A binder to this site on the single-stranded DNA-binding protein from Erysipelotrichaceae had to satisfy a chemically mixed surface. Nonpolar side chains lay among serines, acidic and basic residues, and exposed backbone groups, so covering the nonpolar patches also meant finding partners for polar groups that would otherwise bond to water.

The target sequence was: MNQFCLVGKIASLPDLAVSKSGWKSCNVLLEVERPFTNSKGIYESDLINLEVWRGAAETLCAAARLGSWITARGRIQASRPHEREGTSNPCYTLVAEKIEYIH

The starting nanobody (VHH) sequence was: QVQLQESGGGLVQPGGSLRLSCAASGSISNFLAMGWYRQTPGNQRELVATILPGGKTNYADSLKGRFTISRENAENTVYLQMNSLKPEDTAIYYCKYWRYYFSFPTLSYWGQGTQVTVSS

Folding the sequences together gives this model.
């Protein structure tokens, strides 16, 4: 089983990209609040990048508004190591397969 | 630890302008995003604008192009230029900074806030 589920607020507006092969995609940052407080009683949050493809990417680019709530379900995919972090640290991409817009 | 200090708030008449500054102290590395939030009494903090490492900026629709976020990487400072201010913009403005820490965990830091008051 390889599945993630997230609920959060849009922290960046995606731009639609088209690959050389014609595939449409975009990336969006999602602000996800941690369910616990830090030592000062403040809820911290994470910024999580979602990669979105094809029709879902087009819909997200048209619908996304900063601070709007969405749910995202999809898979975690291994990606190339980030070279600035050293020699072999693994990198992961969250590929969103289903996005729901909350109003 | 990174500490953020906002400045530039104050009292202004409708139609006026203010420039908010957020200076980060400490070591800034693995920058992911910086943002401005605002908060009115009795409400949650509202995300107003974000800026990404590549310089991409994003704004809440309610701003209608009146605000501009910018940053000076060499000085670790983010700005919010606020033009054509309206009474509805009256709030405490907070900056927030996110950084990567390896692939997954992010760390975030809040400023202390600066009051912006637009008289009606």
């Amino acid at each position: 089983m390889n599945q993630f589920c997230l609920v959060g607020k849009i922290a960046s507006l995606p731009d639609l990209a088209v690959s050389k092969s014609g595939w449409k995609s975009c990336n969006v940052l999602l602000e996800v609040e941690r369910p616990f407080t830090n030592s000062k009683g403040i809820y911290e949050s994470d910024l999580i990048n979602l990669e979105v493809w094809r029709g879902a990417a087009e819909t997200l680019c048209a619908a996304a508004r900063l601070g709007s709530w969405i749910t995202a379900r999809g898979r975690i995919q291994a990606s190339r190591p980030h070279e600035r972090e050293g020699t072999s640290n693994p990198c992961y991409t969250l590929v969103a397969e289903k996005i729901e817009y909350i109003h | 630890q990174v500490q953020l200090q906002e400045s530039g708030g104050g009292l202004v008449q409708p139609g006026g302008s203010l420039r908010l500054s957020c200076a980060a102290s400490g070591s800034i590395s693995n920058f992911l995003a910086m943002g401005w939030y605002r908060q009115t009494p009795g409400n949650q903090r509202e995300l107003v604008a974000t800026i990404l490492p590549g310089g991409k900026t994003n704004y809440a629709d309610s701003l209608k192009g009146r605000f501009t976020i910018s940053r000076e990487n060499a000085e670790n400072t983010v700005y919010l230029q606020m033009n054509s201010l309206k009474p509805e913009d009256t709030a405490i403005y907070y900056c927030k900074y996110w950084r990567y820490y390896f692939s997954f965990p992010t760390l975030s830091y809040w400023g202390q806030g600066t009051q912006v008051t637009v008289s009606s």

All structures and outcomes were computed predictions, and no binding was measured. Numbering was sequential along each chain, and residues belong to the binder unless assigned to the target. Each variant was made from, and compared with, the best design so far, termed the parent.

In the starting model, the CDR2 loop lay along target residues A11 to D15, while the CDR3 loop reached target E31, R34 and S45 to L47. In CDR1, L32 rested against target L47. The framework also took part: Y37 hydrogen-bonded to target E31, binder L47 covered target A11 and L66, and D61 formed a salt bridge with target R65.

The first mutation was N to S at position 58 in CDR2, where the asparagine lay against target S12 and L13 and hydrogen-bonded to the latter's backbone. The variant was predicted to bind better and became the parent. The serine kept those contacts, gained a hydrogen bond to target S12 and touched target L66. Elsewhere, L52 met target S12, and T106 lost its bond to target D46. A smaller polar residue probably fitted this stretch more closely.

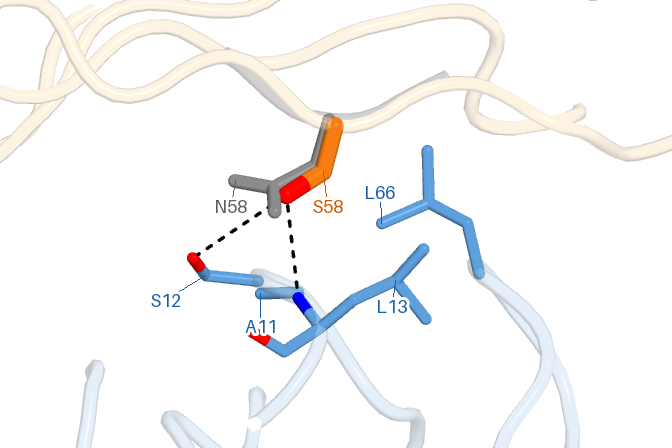
N to S at position 58, with the old side chain in gray, the new one in orange, and target A11, S12, L13 and L66 in blue. Throughout, dashed lines are the polar contacts of just the one model drawn; the text goes by what most predictions agree on, which may be fewer bonds.

The next variant combined T to I at position 50, S to Q at position 58 and Y to W at position 59, all in CDR2. T50 had bonded to the backbone of target A11 and S58 to target S12 and L13, while Y59 grazed target L13 and L66. Predicted binding was far worse, and the nanobody could not be placed reliably. Isoleucine lacks threonine's hydroxyl and all three replacements were larger, so a lost hydrogen bond or crowding may have contributed.

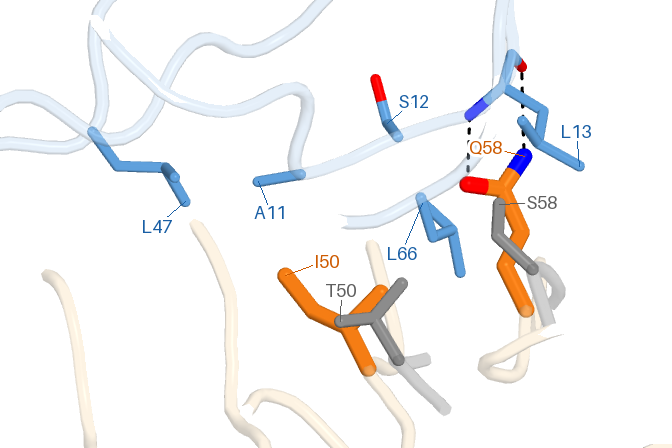
S to Q at position 58 and T to I at position 50, with target A11, S12, L13, L47 and L66.

The same residues were then changed differently: T to S at position 50, S to N at position 58 and Y to P at position 59. These came with P to L at position 105 in CDR3, where the proline brushed target R34. This variant was predicted to bind worse. S50 preserved the bond to target A11, N58 resumed its original contacts, and L105 found no lasting partner. Undoing the serine at position 58 probably explained part of the decline, and proline may have strained CDR2.

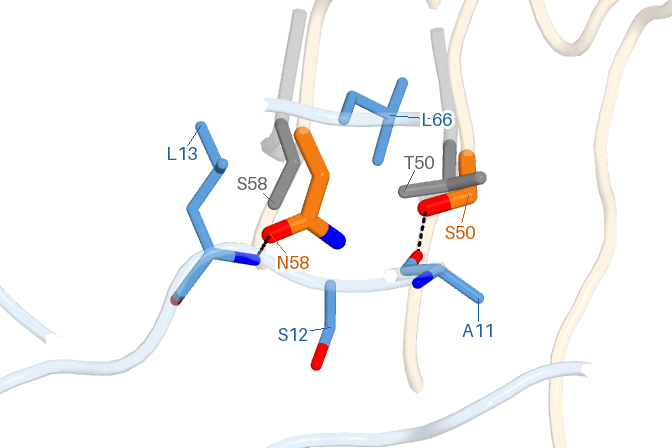
S to N at position 58 and T to S at position 50, with target A11, S12, L13 and L66.

Another variant carried L to I at position 32, T to V at position 50, Y to K at position 59 and F to I at position 102. L32 had touched target L47 and T50 the backbone of target A11, whereas Y59 was peripheral and F102, in CDR3, had no stable contact. The model predicted far worse binding and gave no dependable arrangement of the complex. Valine resembles threonine in shape but has no hydroxyl, which again cast suspicion on position 50 without isolating it.

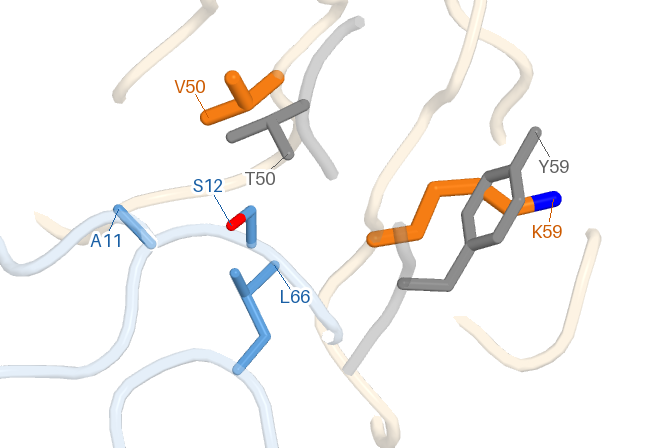
T to V at position 50 and Y to K at position 59, with target A11, S12 and L66.

S to F at position 29 and L to I at position 32, both in CDR1, were tried with S to N at position 108 in CDR3. S29 had no regular partner, L32 lay on target L47, and S108 only skimmed target S45. The combination was predicted to bind better and was carried forward. F29 remained unengaged and I32 still met target L47, but N108 lay against target E44, made a backbone hydrogen bond to it, and bonded to the side chain and backbone of target S45. The longer amide was the likeliest source of the gain.

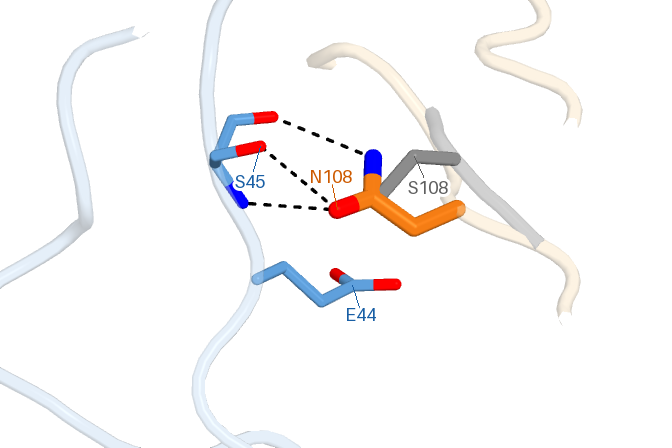
S to N at position 108, with target E44 and S45.

CDR3 then received Y to R at position 100, F to L at position 104, P to R at position 105 and T to S at position 106. Y100 and F104 had lacked stable contacts, P105 grazed target R34, and T106 sat loosely by target R34 and E44 to D46. Binding was predicted to be better, and this variant became the parent. L104 settled against target Y92 and L94, while S106 made backbone hydrogen bonds to target R34 and D46 and bonded to the backbone of target L47. F102, S103 and I32 gained contacts with target P90, N89 and L29, respectively.

R100 stayed unengaged, R105 brought a positive charge near target R34, and N108 lost its backbone bond to target E44. A better-seated loop apparently outweighed these costs, although no single mutation could be credited.

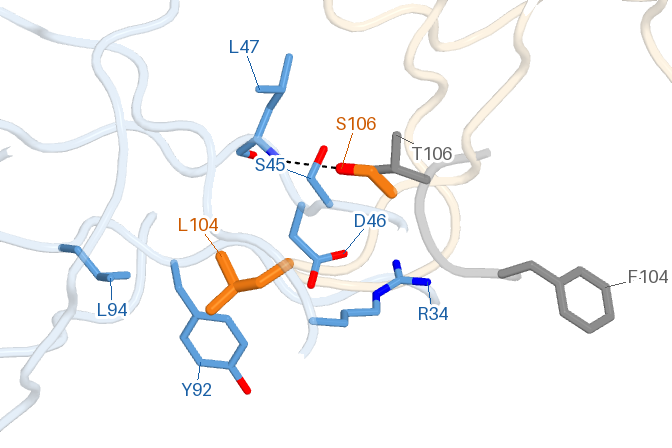
T to S at position 106 and F to L at position 104, with target R34, S45, D46, L47, Y92 and L94.

N to G at position 108 replaced the asparagine that lay against target E44 and bonded to target S45. The variant was predicted to bind worse. Glycine held no lasting contact, and W98 also lost its bond to target S45, supporting the inference that the amide helped anchor CDR3.

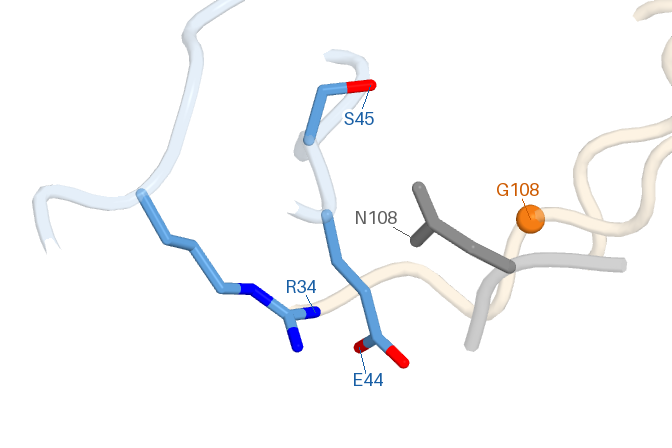
N to G at position 108, with target R34, E44 and S45.

One mutation in each CDR followed: F to I at position 31, G to N at position 54 and R to K at position 99. None of the original residues consistently touched the target. Predicted binding was about the same, and the parent was retained. The replacements were equally unengaged. S58 lost its bond to target S12, suggesting that this bond was dispensable.

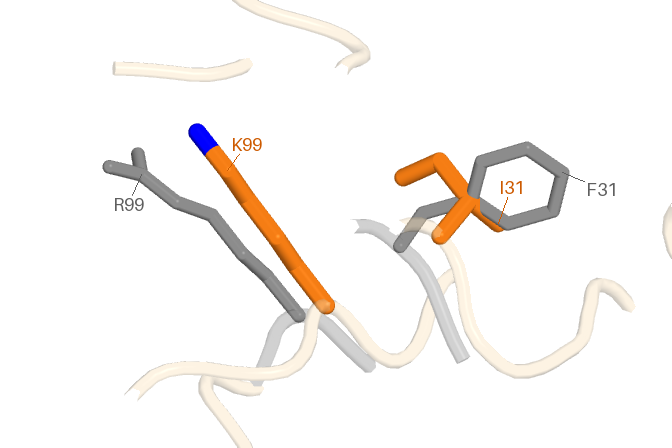
F to I at position 31 and R to K at position 99, with no target residue close enough to draw.

R to K at position 99 was also tested alone, at a CDR3 site without a stable target partner. The variant was predicted to bind about as well as the parent and was not adopted. Lysine kept the charge and likewise found no partner.

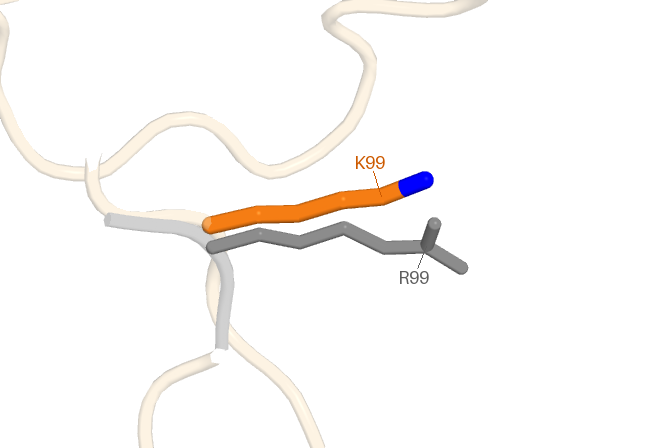
R to K at position 99, with no target residue in drawing range.

G to N at position 54, on its own, added a side chain where CDR2 had made no persistent contact. The prediction was essentially unchanged, so the parent stood. The asparagine did not engage the target either, which probably explained the tolerance.

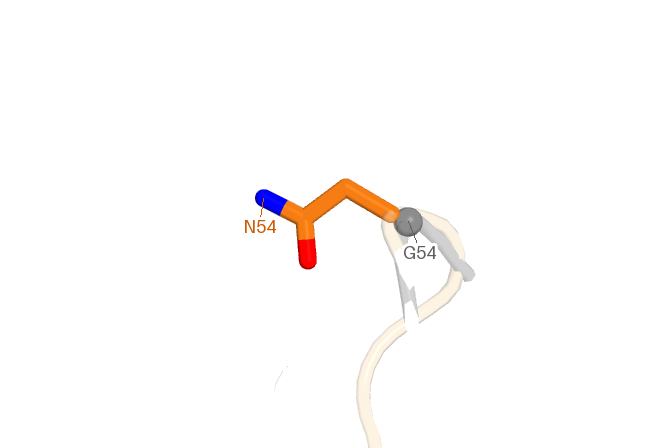
G to N at position 54, with no target residue near enough to show.

A broader variant joined L to T at position 52, K to R at position 56, Y to F at position 59 and F to M at position 102. L52 had touched target S12, and K56 had bonded to the backbone of target L13 and paired with target D15. Y59 was marginal, while F102 rested on target N89 and P90. The variant was predicted to bind far worse. The nanobody shifted, with T52 and R56 engaging target D15 and M102 reaching target Y92 and L94. Meanwhile K96 lost its salt bridge to target E31 and its bond to target S45, so the new contacts seemingly came at the expense of more valuable ones.

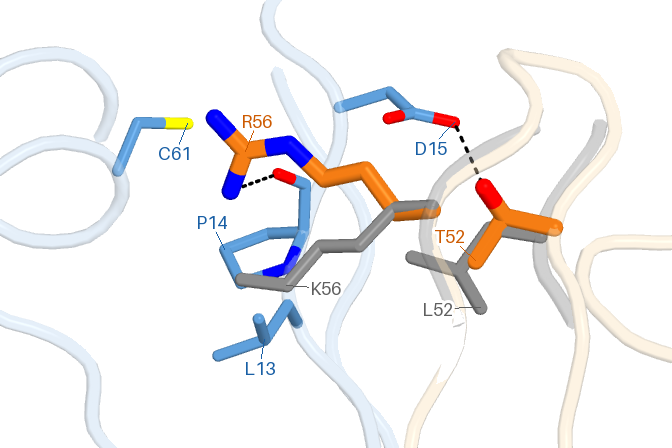
K to R at position 56 and L to T at position 52, with the old binder laid onto the new pose beside target L13, P14, D15 and C61.

L to T at position 52 was next combined with R to N at position 100, L to W at position 104 and R to H at position 105. In the parent, L52 met target S12, R100 was unengaged, L104 covered target Y92 and L94, and R105 lay near target R34. Far worse binding was predicted. T52 only brushed target S12 and L29, none of the new CDR3 residues held a contact, and S103 and S106 lost backbone bonds to target N89 and R34, respectively. Tryptophan may have been too bulky for the leucine's site, overwhelming any relief of charge repulsion.

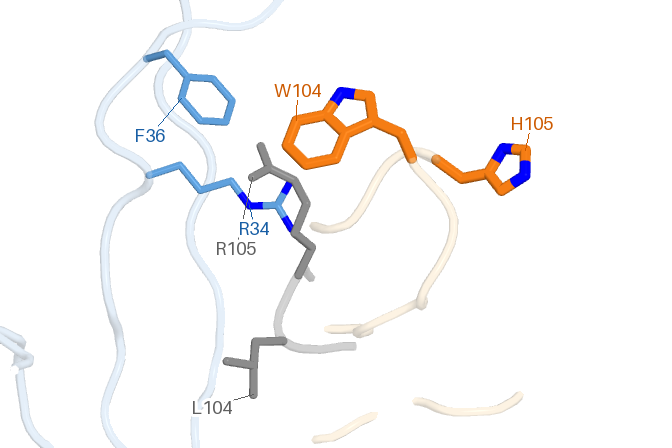
L to W at position 104 and R to H at position 105, with the old binder laid onto the new pose beside target R34 and F36.

F to I at position 31 was examined singly, replacing a CDR1 ring that had no consistent contact. Predicted binding stayed about level, and the mutation was not kept. Isoleucine also remained off the interface, suggesting that the ring contributed little.

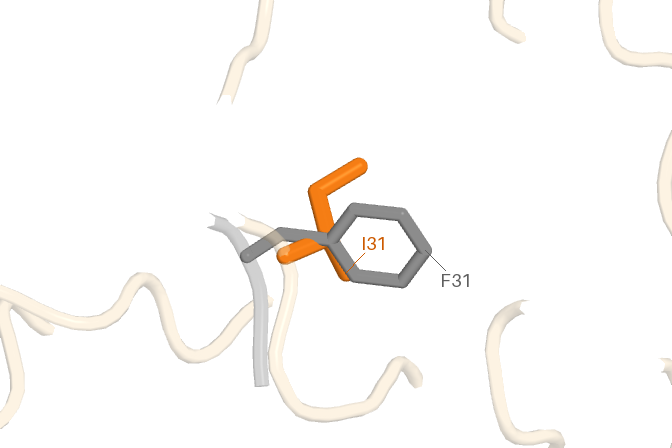
F to I at position 31, with no target residue close enough to draw.

Another combination comprised L to F at position 52, Y to I at position 59, F to V at position 102 and N to S at position 108. L52 had contacted target S12, Y59 was peripheral, F102 lay on target N89 and P90, and N108 engaged target E44 and S45. This design was predicted to bind far worse. Although F52 reached target S12 and L29, the other replacements made only glancing contacts, and W98 lost its bond to target S45. Shortening both CDR3 side chains plausibly loosened that loop.

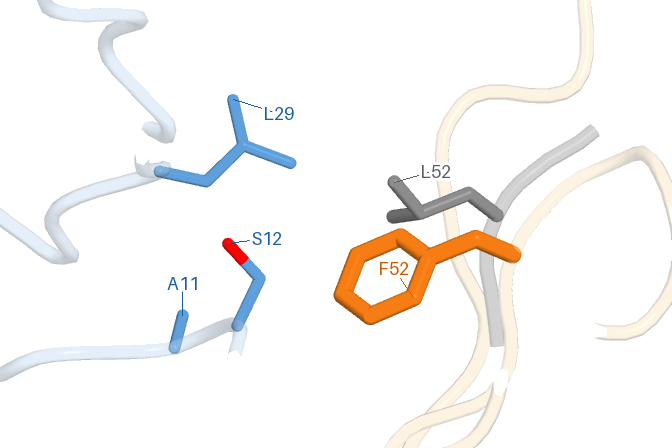
L to F at position 52, with target A11, S12 and L29.

K to N at position 56 replaced the lysine that paired with target D15 and bonded to the backbone of target L13. The variant was predicted to bind about the same, and the parent was kept. Asparagine scarcely reached target D15, while L52 gained contact with target L29. The salt bridge may have offered little net benefit, as is common where water competes for the charges.

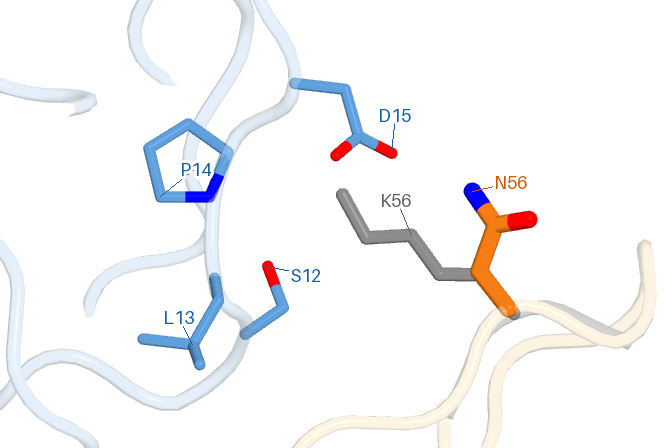
K to N at position 56, with target S12, L13, P14 and D15.

K to A at position 56 was tried with Y to I at position 59 and S to T at position 106. K56 had engaged target L13 and D15, Y59 grazed target L13 and L66, and S106 bonded to target R34, D46 and L47. Binding was predicted to be far worse. The nanobody moved, A56 lost contact and I59 remained marginal. T106 kept the bond to target R34 but merely rested against target D46 and no longer bonded to target L47. Since the lysine had been replaceable by asparagine, the added methyl at position 106 or the loss of Y59 seemed the likelier cause.

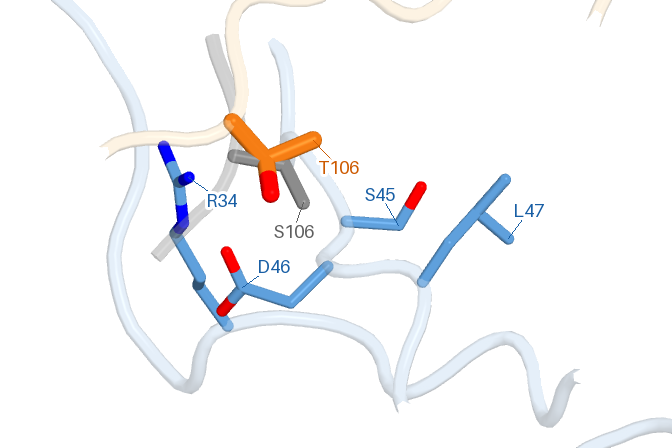
S to T at position 106, with target R34, S45, D46 and L47.

The best design overall was the sixth variant, which was predicted to bind far better than the start, with a confidently modelled interface. It differed from the start in carrying F29, I32, S58, R100, L104, R105, S106 and N108.

Its sequence was: QVQLQESGGGLVQPGGSLRLSCAASGSIFNFIAMGWYRQTPGNQRELVATILPGGKTSYADSLKGRFTISRENAENTVYLQMNSLKPEDTAIYYCKYWRRYFSLRSLNYWGQGTQVTVSS

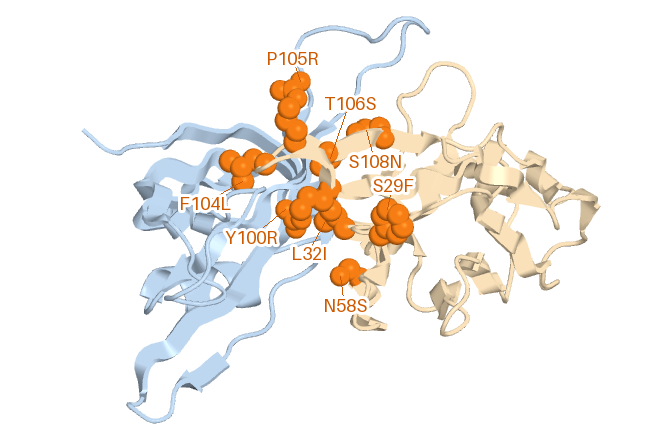
The whole final complex, with the target in pale blue, the binder in pale orange, and side chains that differ from the start as orange spheres.

Overall, the predictions favored small hydroxyl-bearing residues against the target backbone: T50 at target A11, S58 at target S12 and L13, and S106 at target D46 and L47. They also favored an amide at position 108 beside target E44 and S45. Single mutations supported only the choices at positions 58 and 108. The preferred nonpolar contacts placed I32 on target L29 and L47, F102 on target P90, and L104 on target Y92 and L94. Y37, K96 and W98 remained gathered around target E31, with framework L47 on target A11 and L66 and D61 paired with target R65.

Positions 31, 54 and 99 tolerated the mutations tried, and position 56 accepted asparagine. On the evidence of combined mutations, the predictions disfavored nonpolar residues at position 50 and extra bulk at positions 58, 104 and 106. Every variant that replaced L52, Y59 or F102 was also predicted to bind worse, although none was changed alone and the light contacts of Y59 did not explain the pattern. The predictions therefore favored keeping those residues while fitting compact polar side chains to the target's exposed backbone.